Substitutions in a nanobody against a hemerythrin-like protein

The nanobody covered a largely helical surface of a hemerythrin-like domain-containing protein from Pseudomonadota, together with the target's adjacent N-terminal loop. The site consisted of a nonpolar patch bordered by charged side chains, mostly acidic. All structures and changes in binding came from computation, not measurement.

Target sequence: MQKFHLAWDESRHSLGIPSLDRQHRGMMDLVNELAEAVAHGCSYEQAHQQMEKILDFVADHFADEEALMRKHDFPGLKQHAAEHEKLLREAATLMETYDAGHADRALLITAFLTDCVENHILHEDRVVSQYFREQGIKAD

Starting nanobody sequence: QVQLQESGGGLVQAGGSLRLSCAVSGISVSLVRVYWYRQAPGKQRELVAIIVTNGQTLYADSAKGRFTISRDNTKNTVYLQMDNLKPEDTAVYYCNAARLGDHYWGQGTQVTVSS

Predicted structure:
């Protein structure tokens, strides 16, 4: 039996920015719901609806991050926004190719969303929070 | 810059085992999501297994209980341990690594399971 679960670990995942931390936890929860549904053989419609919900949340989250970076003149804003755009484009491609005849697509999307949420936090968003700390910026 | 090289394929009798390797260069294997795919003659490429950057794994139904994907960060390599092999497992096996929307493919390694 596959056990796929994102667990929030304050020491690894917290950026010290409460609004972003709440959004990241929320995205992890949504991905876990999808992973559980897929593992238990949910319908195509249930999986598709959950995927759309996650992607809307991610898009809103990326927009909020970019707004925060712009407000505080983060020098890496253009590069960070380009990474967000690539992730959203890959997500759109995966959603367009998801259809009931390709059961393995749900696994691909689950794996992609896991990395999109967790790896992005650990390797990209941490750079932003470090900059804010070094500049004495209290975001939120 | 990022390159993947599969190895470990070969001819094996049904019921046997093989361990495939996907050696990664140009990036730390801990920073990429890695897939194993296979393609049998005349068939479409199909997913076998995934290892996500956090180390968690996912398996296609055809692989569950027989195949194990794993990662060795010190050797920068991903493995596919294949046990209890069947003739229908005969295929070219490919690894694929993904980061930030980019995908990198190896050239594939042939696995042939004789009855």
């Amino acid at each position: 039996m596959q056990k796929f679960h994102l667990a929030w670990d304050e020491s690894r995942h917290s950026l010290g920015i409460p609004s972003l931390d709440r959004q990241h936890r929320g995205m992890m929860d949504l991905v876990n719901e999808l992973a559980e549904a897929v593992a238990h053989g949910c319908s195509y419609e249930q999986a598709h609806q959950q995927m759309e919900k996650i992607l809307d949340f991610v898009a809103d989250h990326f927009a909020d991050e970019e707004a925060l970076m712009r407000k505080h003149d983060f020098p890496g804003l253009k590069q960070h926004a380009a990474e967000h755009e690539k992730l959203l484009r890959e997500a759109a491609t995966l959603m367009e190719t998801y259809d009931a005849g390709h059961a393995d697509r749900a696994l691909l999307i689950t794996a992609f969303l896991t990395d999109c949420v967790e790896n992005h936090i650990l390797h990209e968003d941490r750079v932003v929070s470090q900059y804010f700390r070094e500049q004495g910026i209290k975001a939120d | 810059q990022v390159q993947l090289q599969e190895s470990g394929g070969g001819l094996v009798q049904a019921g046997g085992s093989l361990r495939l390797s996907c050696a990664v260069s140009g990036i730390s294997v801990s920073l990429v999501r890695v897939y194993w795919y296979r393609q049998a003659p005349g068939k479409q490429r199909e997913l076998v297994a995934i290892i996500v950057t956090n180390g968690q794994t996912l398996y296609a139904d055809s692989a569950k209980g027989r195949f194990t994907i794993s990662r060795d960060n010190t050797k920068n390599t991903v493995y596919l341990q294949m046990d209890n092999l069947k003739p229908e497992d005969t295929a070219v096996y490919y690894c694929n690594a993904a980061r930030l929307g980019d995908h990198y493919w190896g050239q594939g390694t042939q696995v042939t399971v004789s009855s």

Residues were numbered sequentially along each chain, not by an antibody scheme. Each mutant was built on and compared with the baseline, the best design up to that point.

The modeled complex suggested that Leu31→Ile, in CDR1, loosened binding relative to the starting design. Leucine had rested against target His123, whereas isoleucine only grazed His123 and Asn119. Other contacts were both gained and lost, so branching closer to the backbone may have shifted the fit.

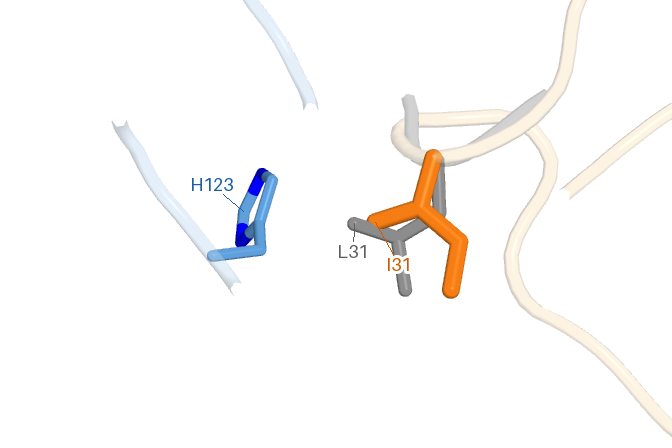
Leu31→Ile near target His123, with the old side chain in gray, the new one in orange and the target in blue. Here and below, any dashes link polar atoms that lie close in one sampled model; the discussion ignores those that don't recur across predictions.

Computationally, the mutant carrying Val32→Leu/Leu58→Gly bound more favorably than the baseline and replaced it. Binder position 32 had no stable target contact in either form. In CDR2, Leu58 had lain against target Gln2, Phe4, Leu107 and Ala111, while glycine only brushed the first three. Removing the side chain may have eased crowding beside the N-terminal loop, but neither substitution was tested alone.

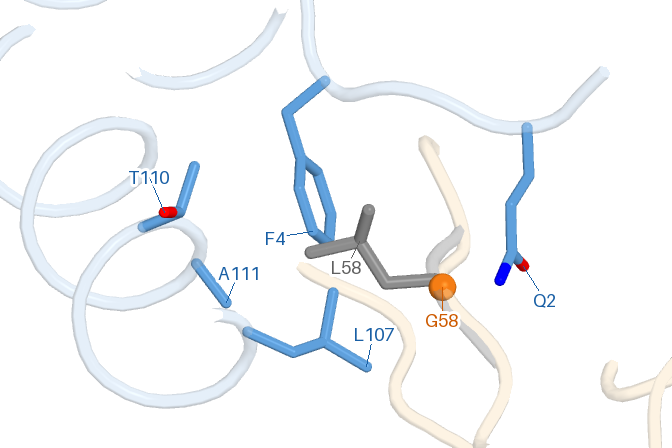
Leu58→Gly with target Gln2, Phe4, Leu107, Thr110 and Ala111.

Ser28→Thr was evaluated next and was predicted to bind about as strongly as the baseline. Neither side chain made lasting contact with the target from this CDR1 position, and serine was retained.

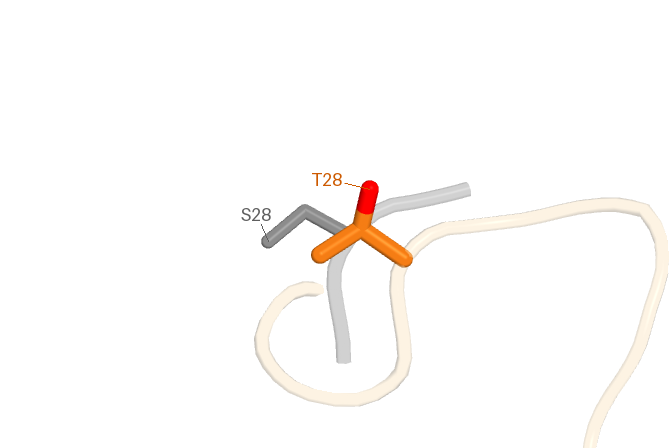
Ser28→Thr, with no target residue near enough to be drawn.

Modeling indicated that Arg33→Lys greatly weakened binding. In CDR1, Arg33 had formed salt bridges with target Glu90 and Asp115 and leaned on Phe112. The mutant could not be placed reliably on the target, so its contacts were unknown. Because lysine preserved the charge, the reach and broad, flat guanidinium group of arginine probably mattered.

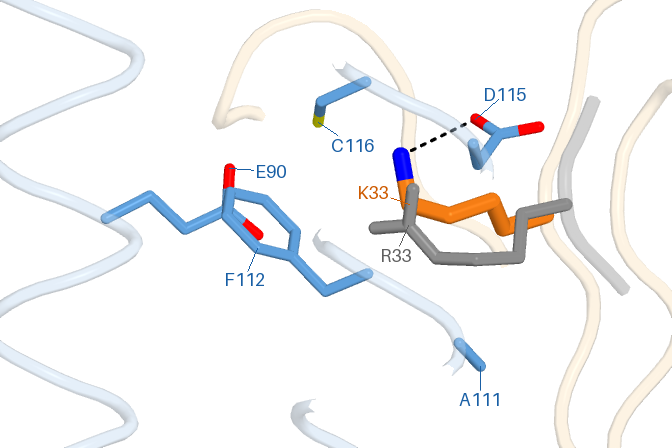
Arg33→Lys with target Glu90, Ala111, Phe112, Asp115 and Cys116.

In the calculations, the Leu31→Ile/Asn54→Asp mutant bound less favorably than the baseline. Binder Asn54 had hydrogen-bonded to target Glu118, and aspartate instead put a negative charge beside that carboxylate. Repulsion was a plausible cause, although Ile31, already unfavorable alone, also gave up a faint contact with target His123.

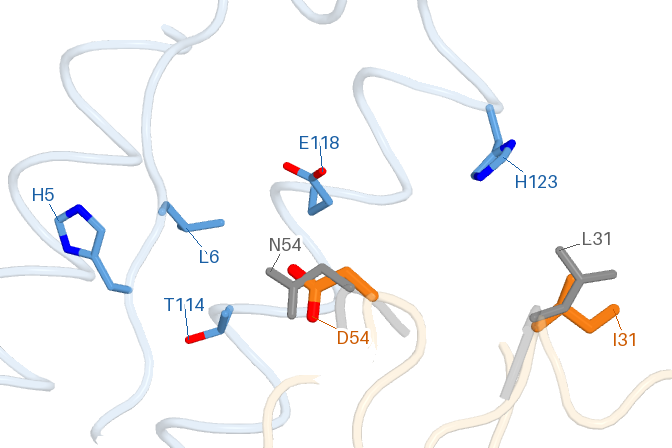
Leu31→Ile/Asn54→Asp with target His5, Leu6, Thr114, Glu118 and His123.

On evaluation, Val52→Ile/Ser-for-Leu at position 100, that is, Val52→Ile/Leu100→Ser, gave stronger predicted binding, and both substitutions were carried forward. In CDR2, isoleucine kept valine's contacts with target Phe4, Ala111 and Asp115 and also reached Thr114. In CDR3, residue 100 hydrogen-bonded through its backbone to target Lys86 both before and after. Fuller packing by Ile52 could explain the gain, though a contribution from serine was not excluded.

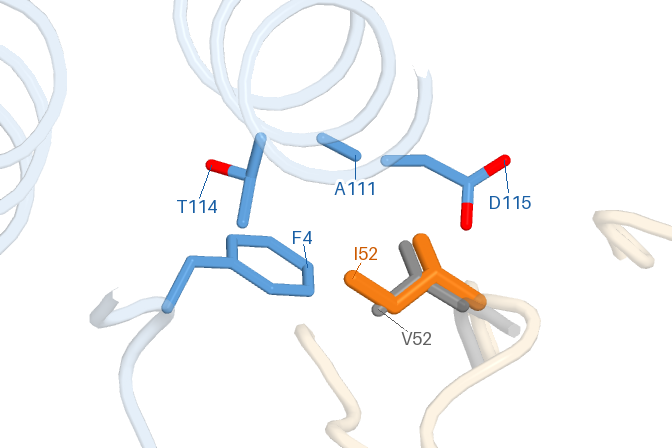
Val52→Ile with target Phe4, Ala111, Thr114 and Asp115.

The model suggested that Ile52→His/Gln56→Phe loosened binding severely, and it yielded no dependable arrangement of the complex. Ile52 had occupied a partly nonpolar site, while binder Gln56 had lain against target Phe4 and hydrogen-bonded to the backbone of His5. A polar ring may have fitted the first site poorly, and a phenylalanine side chain could not supply that hydrogen bond.

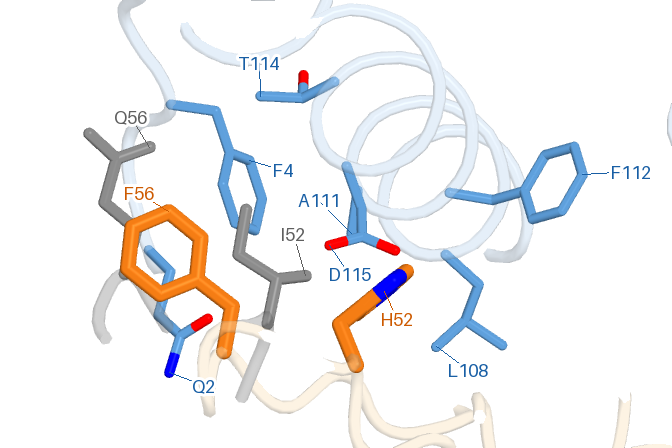
Ile52→His/Gln56→Phe with target residues including Phe4, Ala111, Thr114 and Asp115.

Computationally, the binder carrying Asp102→Ser bound comparably to the baseline and was not kept. This CDR3 aspartate had formed a salt bridge with target Lys86 in the starting design but only skimmed it in the baseline. Serine made no steady contact, and there had apparently been little to lose.

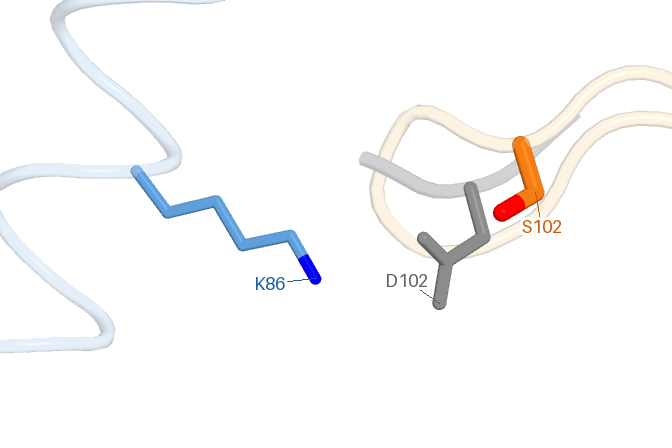
Asp102→Ser near target Lys86.

Gln56→Glu/Ser100→Thr was assessed and was expected to bind about as well as the baseline, which stayed in place. Glutamate, similar in shape to glutamine, preserved the contact with target Phe4 and the hydrogen bond to the His5 backbone. Threonine traded the backbone hydrogen bond to target Lys86 for packing against Lys86 and Leu87, possibly an even exchange.

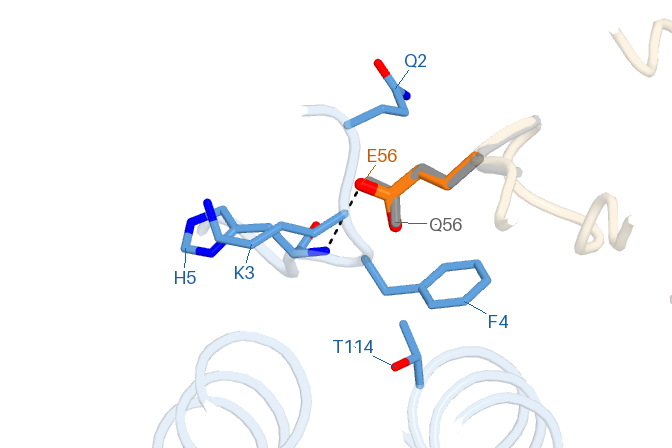
Gln56→Glu with target Gln2, Lys3, Phe4, His5 and Thr114.

Modeling suggested that Ile50→Tyr/Gly58→Tyr made binding much looser. In CDR2, Ile50 had sat on target Leu107, Leu108 and Ala111, with Gly58 lightly touching target Phe4 and Leu107. No trustworthy structure emerged for the mutant, but two large rings may have been more than this patch could accommodate.

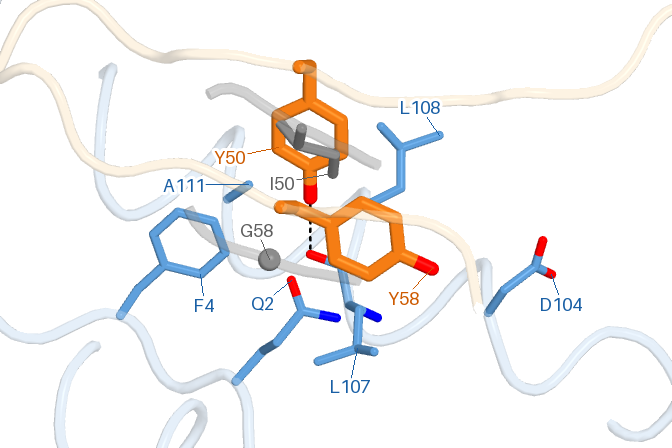
Ile50→Tyr/Gly58→Tyr with target Gln2, Phe4, Asp104, Leu107, Leu108 and Ala111.

The Gly101→Tyr mutant was computed to bind more favorably and became the baseline. In CDR3, glycine had scarcely reached target Lys86 and Glu90, whereas tyrosine packed against both, as well as Leu87 and Phe112. Binder Arg33 lost its salt bridge to target Glu90, but the surface newly covered by the ring evidently outweighed that loss.

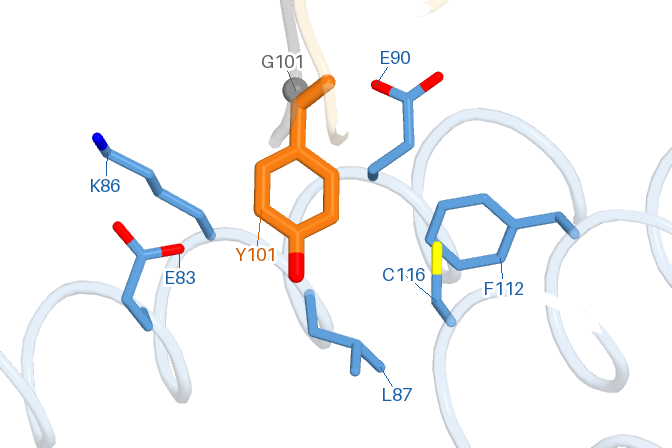
Gly101→Tyr with target Glu83, Lys86, Leu87, Glu90, Phe112 and Cys116.

Evaluation of Asn54→Phe/Thr57→Ser predicted weaker binding than the baseline. Phenylalanine lay against target Glu118, Asn119 and Leu122 but gave up the hydrogen bond to Glu118. Binder residue 57 touched the target's N-terminal loop only lightly in either form. As with Asp54, the result was consistent with a preference for a neutral hydrogen-bond donor, although neither replacement was isolated.

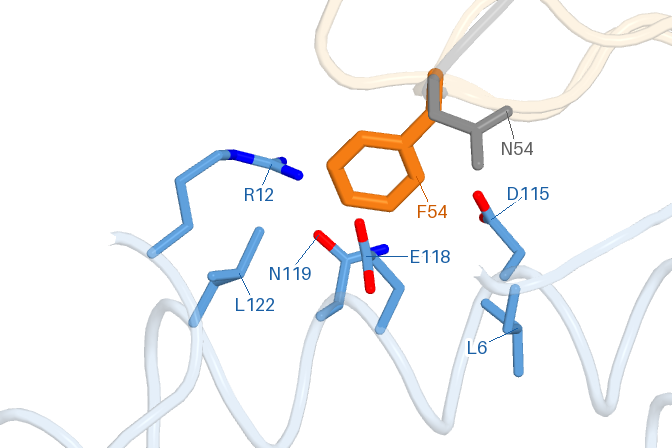
Asn54→Phe with target residues including Glu118, Asn119 and Leu122.

The modeled complex indicated that Ile52→Ala/Thr57→Val loosened binding markedly. Alanine retained contact with target Phe4 but lost Ala111, Thr114 and Asp115, while binder residue 57 remained peripheral. Lost packing against the helix was the likelier explanation.

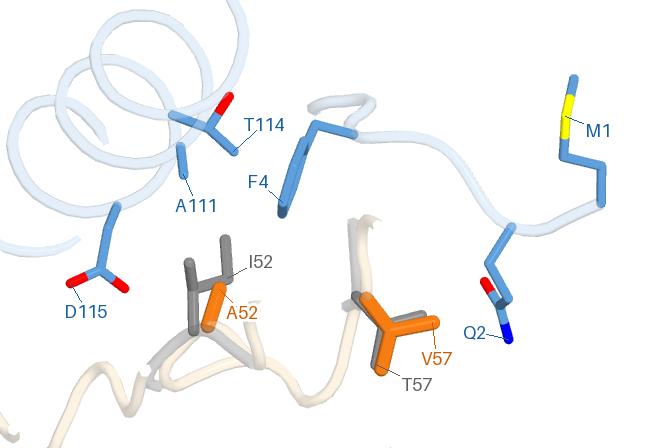
Ile52→Ala/Thr57→Val with target Met1, Gln2, Phe4, Ala111, Thr114 and Asp115.

Computationally, the binder carrying Gly58→Arg/Tyr101→Asn bound far less favorably than the baseline. Arginine lay along target Gln2, Lys3, Phe4 and Leu107 and hydrogen-bonded to the Gln2 backbone. Asparagine bonded to the backbone of target Lys86 but no longer covered Leu87 or Phe112. The new hydrogen bonds apparently failed to offset the missing ring, the added bulk at binder position 58, or both.

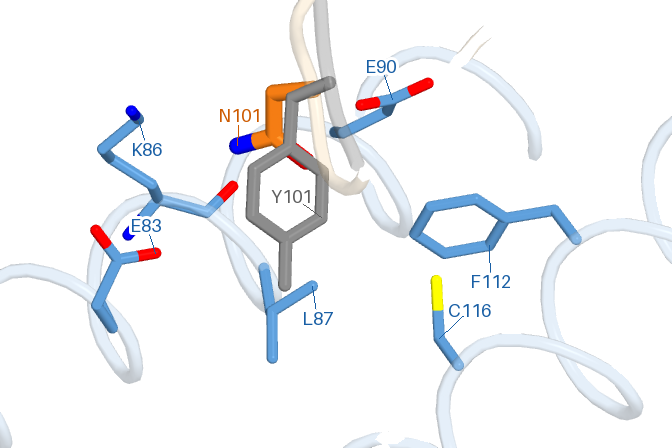
Tyr101→Asn with target Glu83, Lys86, Leu87, Glu90, Phe112 and Cys116.

Ile52→Val/Gly58→Leu, which restored two starting residues, was evaluated and predicted to bind much more weakly. Valine lost contact with target Thr114, and leucine again pressed against target Gln2, Phe4 and Leu107. Because binder Leu32 and Ser100 were still present, this supported a contribution from Ile52, Gly58 or both, without separating them.

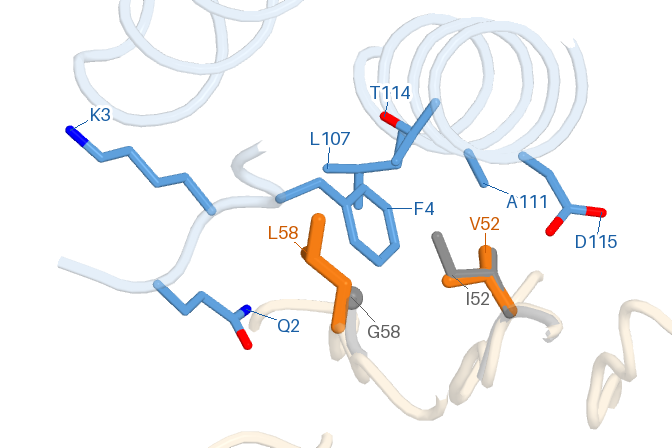
Ile52→Val/Gly58→Leu with target residues including Gln2, Phe4, Leu107 and Thr114.

The best design carried Val32→Leu/Val52→Ile/Leu58→Gly/Leu100→Ser/Gly101→Tyr. It was predicted to bind far better than the starting nanobody, and its interface was modeled with confidence.

Final nanobody sequence: QVQLQESGGGLVQAGGSLRLSCAVSGISVSLLRVYWYRQAPGKQRELVAIIITNGQTGYADSAKGRFTISRDNTKNTVYLQMDNLKPEDTAVYYCNAARSYDHYWGQGTQVTVSS

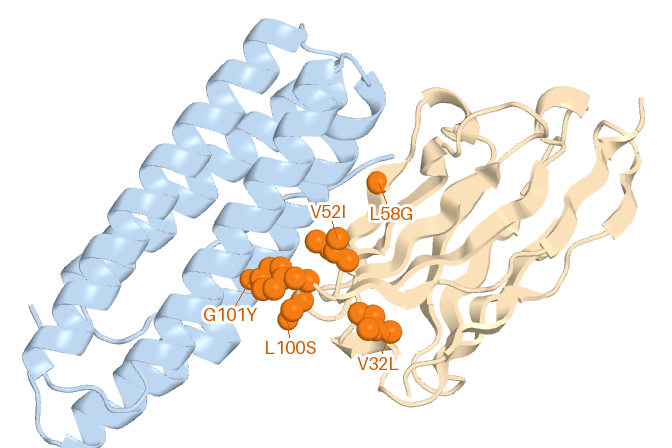
The final complex, with the target in pale blue, the binder in pale orange and the side chains that differ from the start as orange spheres.

Overall, the predictions favored a nonpolar center edged with specific polar contacts. Binder Tyr35, Leu47 and Ile50 together covered target Leu107, Leu108 and Ala111. Designs fared best with isoleucine at binder position 52, spanning target Phe4 and Thr114, with glycine at 58, and with a tyrosine ring at 101 over target Leu87 and Phe112. On the polar side, the models favored binder Arg33, which shared target Asp115 with binder Thr53, a neutral amide at 54 facing target Glu118, and glutamine or glutamate at 56 against the backbone of target His5. Binder positions 28, 100 and 102 tolerated the small polar replacements tried.

The predictions disfavored lysine at binder position 33 and isoleucine at 31. With less certainty, because the evidence came from paired substitutions, they also disfavored smaller or polar side chains at 52, aspartate or phenylalanine at 54, aromatic rings at 50 and 56, and bulk at 58.